# Side-chain preferences of a minibinder directed at Cmr5

A methionine lay in the middle of the site, flanked along its helix by a leucine one turn before it and an arginine one turn after. This surface belonged to the target, the CRISPR type III-B/RAMP module-associated protein Cmr5 from Gammaproteobacteria. All structures and binding changes described here were predicted by computation, and none was measured.

Target sequence: MILRNQVIAQSAYSSVVAIKGPENEKKEREELLKNYATIAHKLPTMILQNGLAQATGFLLAKSAKEESVKEKAHTEMLKHLLAAFQEIDGDFKHVQNNEKFHKTIIESNLTQIMRYTREALEIAGWLRRYVQGILKIGPDGNPLEECVKKQEVQR

Starting binder, 82 residues: SLLDGLLAAIRVFRRLERAAADFPLDQALVQQYIRQARAVYRREARGPSPRGRENLAALQSAAREEERILARRIREARRARQ

The two are predicted to dock like this:
Amino acid sequence: MILRNQVIAQSAYSSVVAIKGPENEKKEREELLKNYATIAHKLPTMILQNGLAQATGFLLAKSAKEESVKEKAHTEMLKHLLAAFQEIDGDFKHVQNNEKFHKTIIESNLTQIMRYTREALEIAGWLRRYVQGILKIGPDGNPLEECVKKQEVQR
Amino acid sequence: SLLDGLLAAIRVFRRLERAAADFPLDQALVQQYIRQARAVYRREARGPSPRGRENLAALQSAAREEERILARRIREARRARQ
């Protein structure tokens, strides 16, 4: 009974909450979250301008250089895209890792790549919304400014 | 013919591109679809391919899907102004 859009949103929400981690680790995760947010804000444009195959290939190439937990922003983005695809597209049900995710995309026919591209844009849109809403990080990787009118009681 | 069908699909996508003027991400996706449709057309113009009818069907399906999505976006935008 769950709408497809809700399934995507639930997967994206879980993913962003997971990378945020516990509050007592916030400072330790700061660089990871800034890098992840930067990717999340650029991802829709990367897909639209370069195509899904090139976008996921770029993420995979960058992920190969990520060795520490705090440097794994590209790895985590690919994992979160795959997790959502596993929920909504049967072609990805048995895709186990980021390399196989990219391989499935580059082996797709026209029908498949057009479907995957729309799915990826929907997923990326929810991830970006939750980066803004949960992580509170804007397009430049800096904290979003909050409205200060409620905090300023000055005349 | 197949080529006539491909030209018709391109015309549909160009109509959708104009209709998506206020929705930059949707418009960019339609522009990508136009590029794909033109590539299929050029390939088929050089001679029949085994996937020609399949590719036309994929383009037609994508056009119908984008039309439904764009209509929803327009309706949601009108309600947000209320």

The binder faced the target with its second and third helices. Each trial was compared with the baseline, the best design up to that point. Residues of Cmr5 are marked as target residues throughout, and all others belong to the binder.

## 1. Ala28Gly + Gln32Tyr

The prediction for Ala28Gly + Gln32Tyr on the target was an improvement. On helix 2, Ala28 had rested against target Leu48, and Gln32 had hydrogen-bonded to the backbone of target Ile47 and Leu48. Gly28 only grazed target Leu48, Leu25 stopped packing there, and Tyr32 lay against target Thr117. Burial of the aromatic ring may have outweighed the lost contacts, although the two mutations were not separated. Both were carried forward.

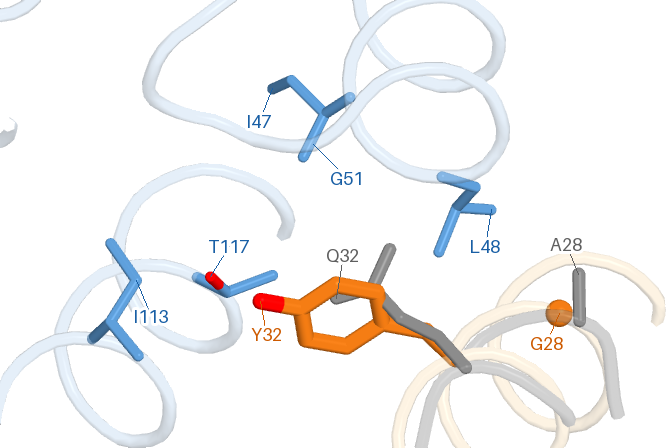
Ala28Gly + Gln32Tyr near target Ile47, Leu48, Gly51 and Thr117, with old side chains in gray, new ones in orange and target residues in blue. Here and below, any dashes link polar atoms that lie close in one sampled model; the text counts only contacts that most of the models share.

## 2. Leu29Met

Against the baseline, the Leu29Met variant lost on predicted affinity. Leu29, on helix 2, had touched target Arg118 and Leu121. Methionine kept the first contact but exchanged the second for target Thr117. A branched leucine probably fitted this patch better than a flexible, unbranched chain, and Leu29 was retained.

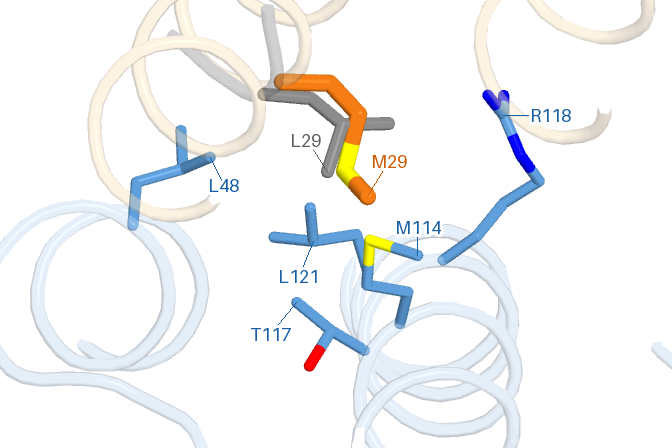
Leu29Met beside target Thr117, Arg118 and Leu121.

## 3. Gln36Leu

In this binder, Gln36Leu was predicted to boost binding. Gln36, on helix 2, had only brushed target Leu110, whereas leucine packed against it. Tyr32 also gained a contact with target Gly51. Replacing a polar amide with a hydrocarbon plausibly gave the target leucine a better partner, and the mutation joined the baseline.

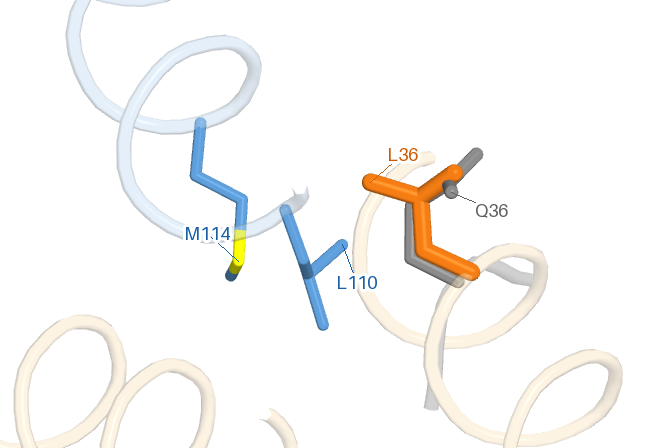
Gln36Leu with target Leu110 and Met114.

## 4. Leu29Phe

For Leu29Phe, the computed result was a large impairment. The ring kept the leucine's contacts with target Arg118 and Leu121 and added target Leu48 and Thr117, while Leu36 reached target Met114. However, Tyr32 left target Gly51, Ala58 left target Leu110, and Tyr33 lost its hydrogen bond to the backbone of target Met114. The bulkier residue seemed to make its contacts at the expense of the wider fit, and it was not kept.

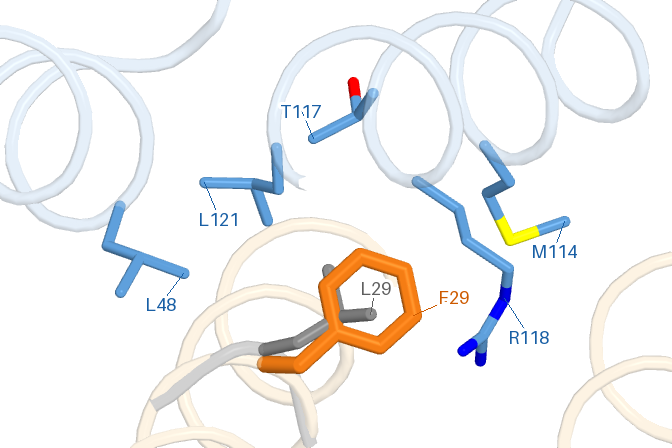
Leu29Phe among target Leu48, Thr117, Arg118 and Leu121.

## 5. Glu66Trp

The Glu66Trp variant roughly tied with the baseline on modelled affinity. Glu66, on helix 3, had formed a salt bridge with target Arg118, and tryptophan lay against the same residue. Aromatic rings can interact favorably with arginine, so one interaction may have replaced the other. The baseline kept Glu66.

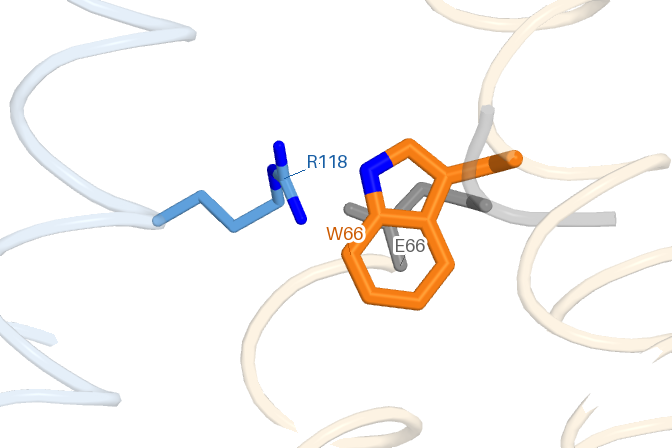
Glu66Trp next to target Arg118.

## 6. Asn55Ala + Ile69Lys

Together, Asn55Ala + Ile69Lys sharply reduced predicted binding. On helix 3, alanine preserved little of the contact between Asn55 and target Leu110, and Ala58 and Leu59 also came away from that leucine. Ile69 had leaned on target Arg118, whereas Lys69 formed a salt bridge with target Glu122 but brought a positive charge close to the arginine. Lost packing, charge repulsion or both could have been responsible. Neither mutation was kept.

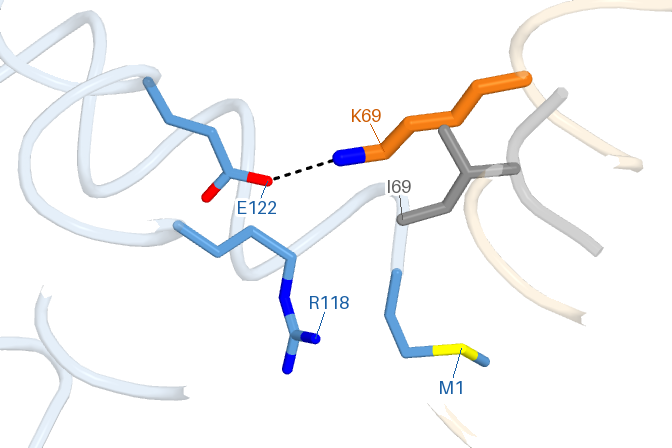
Ile69Lys with target Met1, Arg118 and Glu122.

## 7. Tyr33Trp + Leu59Gly

The expected effect of Tyr33Trp + Leu59Gly was a severe impairment. Tyr33 on helix 2 and Leu59 on helix 3 had both contacted target Met114, with Leu59 also covering target Leu110. The variant could not be placed reliably on the target, so its contacts were unknown. Glycine removes a nonpolar side chain and tends to destabilize helices, while tryptophan may have been too large. The pair was set aside.

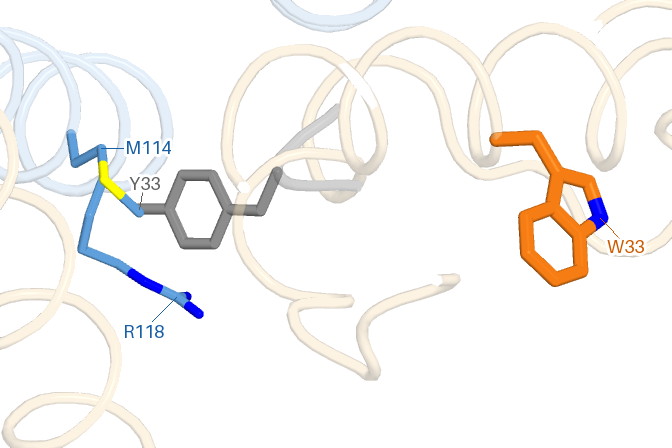
Tyr33Trp near target Met114 and Arg118, with the variant superimposed on the baseline's pose.

## 8. Glu54Leu + Arg72Val

Against the baseline, Glu54Leu + Arg72Val came out about level on predicted affinity. These helix 3 residues had made only glancing contacts, Glu54 with target Asn109 and Arg72 with target Met1. Neither replacement engaged the target consistently, though Leu36 gained a contact with target Met114. Both positions appeared peripheral, and the baseline stood.

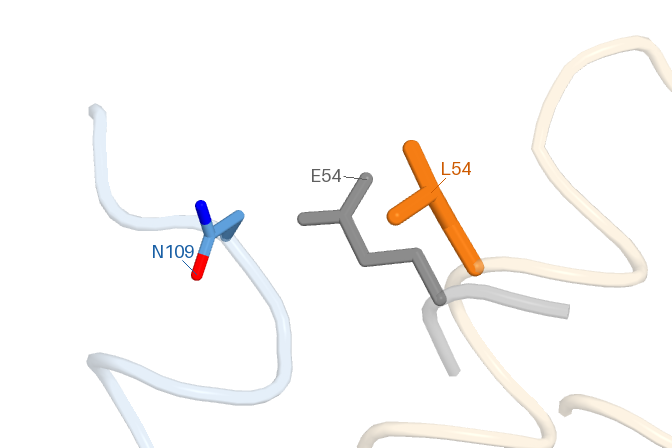
Glu54Leu beside target Asn109.

## 9. Asn55Ile

In this binder, Asn55Ile greatly reduced computed binding. Isoleucine sat against target Leu110 as asparagine had, but Leu59 lost its contact with that residue. A side chain branched close to the backbone may have disturbed the packing one turn along the helix, despite its greater hydrophobicity. Asn55 stayed.

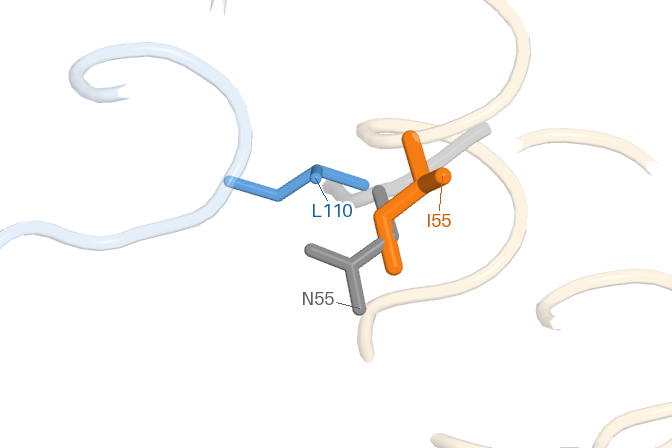
Asn55Ile with target Leu110.

## 10. Asp26Leu + Asn55Ile

For Asp26Leu + Asn55Ile, the prediction was a large impairment. Leu26, on helix 2, lost the aspartate's faint contact with target Arg118. Ile55 still met target Leu110, but Ala58 and Leu59 no longer did, and Tyr32 parted from target Gly51. Because Asn55Ile alone had been very unfavorable, the trial said little about position 26. Both mutations were dropped.

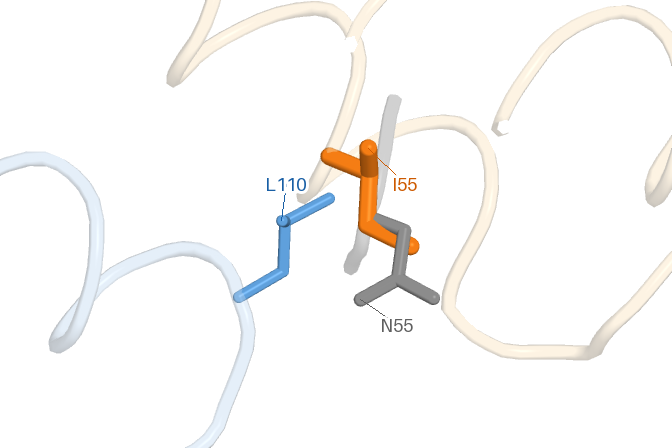
The Asn55Ile mutation of this pair, beside target Leu110.

## 11. Leu2Ile + Gly28Ala

The Leu2Ile + Gly28Ala variant lost to the baseline on modelled affinity. Position 2, on helix 1, had no lasting contact with the target in either form, while Ala28 regained its packing against target Leu48. These contacts did not explain the loss, which could have come from either mutation. Leu2 and Gly28 remained.

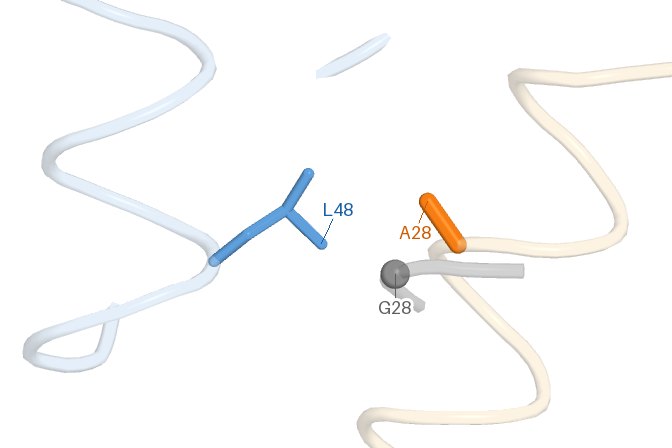
Gly28Ala next to target Leu48.

## 12. Tyr32Ser + Tyr33Val

In this binder, Tyr32Ser + Tyr33Val was predicted to reduce binding. Tyr32 had spanned target Gly51 and Thr117, whereas serine merely skimmed target Leu48. Val33 still touched target Met114 but could not make the tyrosine's hydrogen bond to its backbone. Removing two neighboring rings probably left the interface less well filled, and the variant was not adopted.

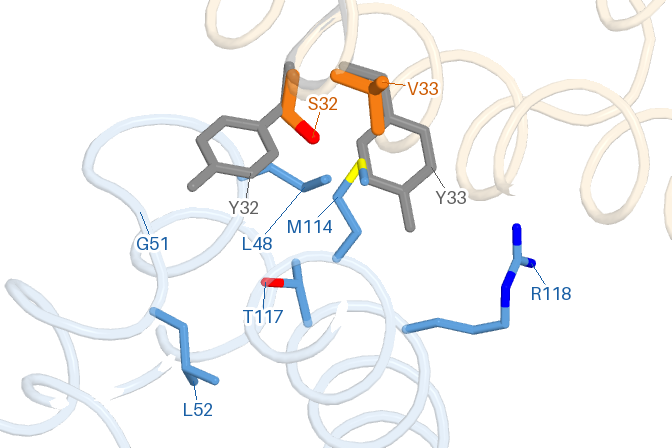
Tyr32Ser + Tyr33Val with target Leu48, Gly51, Met114 and Thr117.

## 13. Val40Phe + Ala62Met

The modelled outcome of Val40Phe + Ala62Met was a major impairment. On helix 2, Phe40 lost the slight contact that valine had made with target Leu110. On helix 3, Met62 lay against target Met114, as alanine had. The contacts changed too little to explain so large an effect, although crowding was plausible where a methyl group already reached the target. The baseline was unchanged.

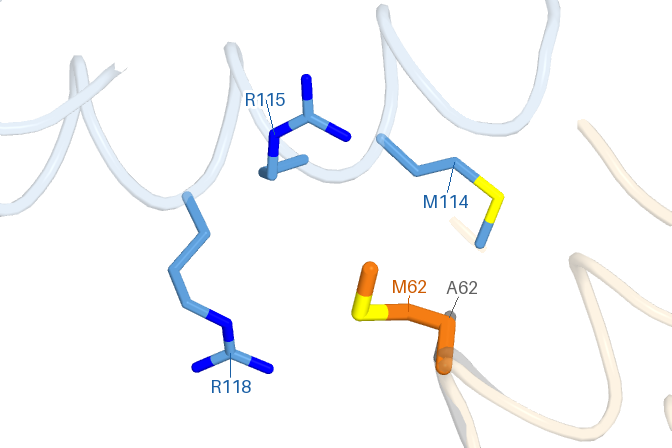
Ala62Met among target Met114, Arg115 and Arg118.

## 14. Val30Ile + Tyr33Phe

Against the baseline, the Val30Ile + Tyr33Phe variant won on predicted affinity. Position 30, on helix 2, made no stable contact before or after. Phe33 kept a ring against target Met114 while giving up the hydrogen bond to its backbone. That bond may not have repaid the cost of removing the hydroxyl from water, though Ile30 could also have contributed indirectly. Both mutations were carried forward.

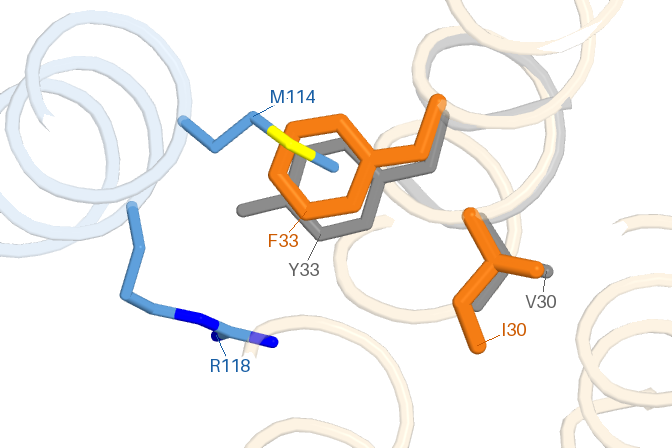
Val30Ile + Tyr33Phe with target Met114 and Arg118.

## 15. Phe33Tyr + Ala62Val

In combination, Phe33Tyr + Ala62Val reduced expected binding. Tyr33 recovered its hydrogen bond to the backbone of target Met114, and both positions stayed in contact with that methionine. The result fitted a preference for phenylalanine at position 33, but the extra bulk of Val62 could equally have been the cause. Neither mutation was retained.

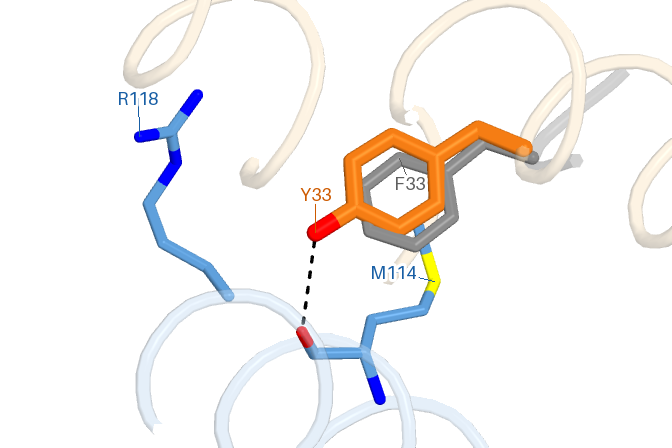
Phe33Tyr beside target Met114 and Arg118.

## 16. Leu25Asp + Phe33Tyr

The prediction for Leu25Asp + Phe33Tyr was an impairment. Leu25, on helix 2, had lightly touched target Pro44, Leu48 and Arg128, and aspartate grazed only the arginine. Tyr33 again bonded to the backbone of target Met114, while Leu29 lost a contact with target Thr117. This second loss with tyrosine strengthened the case for phenylalanine without isolating its effect. The baseline stood.

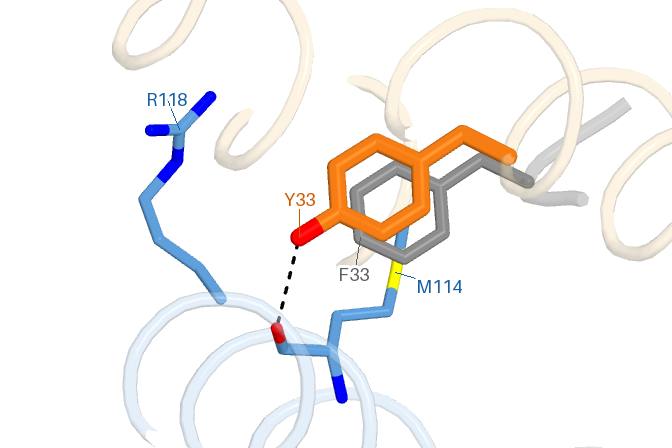
The Phe33Tyr mutation of this pair, near target Met114 and Arg118.

## 17. Arg35Gln

The Arg35Gln variant approximately tied with the baseline on computed affinity. Arg35, on helix 2, had hydrogen-bonded to the backbone of target Leu48 and Gln49. Glutamine made no persistent contact, while Leu25 gained one with target Leu121. Either the bonds were worth little in competition with water or the new packing may have offset their loss. Arg35 was kept.

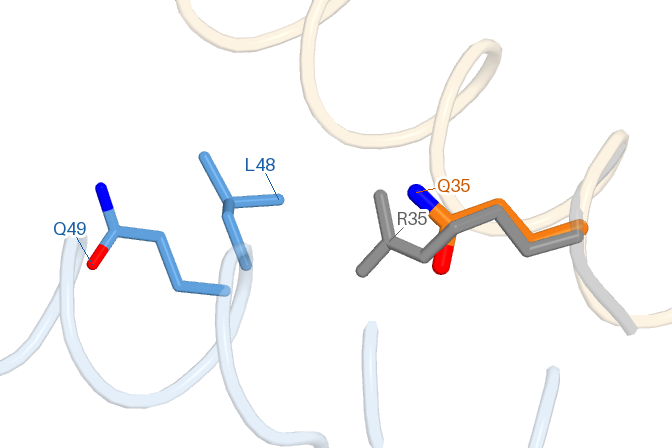
Arg35Gln with target Leu48 and Gln49.

## 18. Glu66Leu

In this binder, Glu66Leu reduced predicted binding. Leucine gave up the salt bridge with target Arg118 and found no regular partner. The arginine paired with Glu65 instead and was no longer near the like-charged Arg73, but it lost its salt bridge with Asp26 and its packing with Ile69. Since tryptophan had been tolerated here, the loss probably reflected a failure to engage the arginine more than the missing charge itself. Glu66 remained.

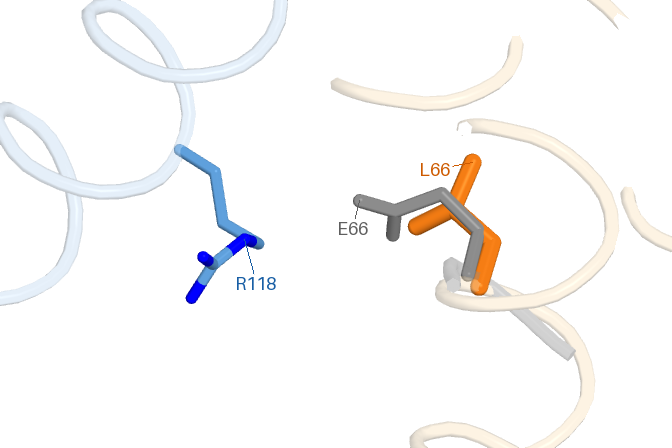
Glu66Leu next to target Arg118.

## The best design and what the predictions favored

The best design came from trial 14 and differed from the start by Ala28Gly + Val30Ile + Gln32Tyr + Tyr33Phe + Gln36Leu. It was predicted to bind far better than the starting design, and its interface was modelled with confidence.

Final binder: SLLDGLLAAIRVFRRLERAAADFPLDQGLIQYFIRLARAVYRREARGPSPRGRENLAALQSAAREEERILARRIREARRARQ

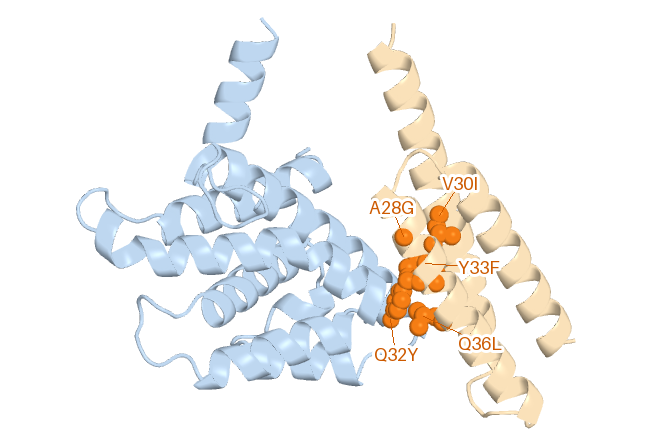
The whole final complex, with the target in pale blue, the binder in pale orange and the side chains that differ from the start as orange spheres.

The predictions favored closely fitted, largely nonpolar packing along the target helix that carried Leu110, Met114, Thr117 and Leu121. On binder helix 2, this meant leucine at position 29 in preference to methionine or phenylalanine. It also meant aromatic rings at 32 and 33, with tyrosine and phenylalanine the best pairing tried, although neither was tested alone. The same caution applied to Gly28 and Ile30. Leucine was preferred to glutamine at 36, even though it was not among the steady contacts of the final model.

On helix 3, the favored arrangement placed Asn55, Ala58 and Leu59 around target Leu110, with Leu59 and a small Ala62 against target Met114. Target Arg118 was held by salt bridges from Asp26 and Glu66 and by packing from Leu29 and Ile69. Tryptophan served about as well as glutamate at 66, and positions 35, 54 and 72 tolerated the replacements tried.

The predictions argued most directly against phenylalanine or methionine at 29, isoleucine at 55 and leucine at 66. Paired mutations also suggested avoiding small residues at 32 and 33, tryptophan at 33, alanine at 55, glycine at 59, added bulk at 62, and a positive charge at 69 beside target Arg118.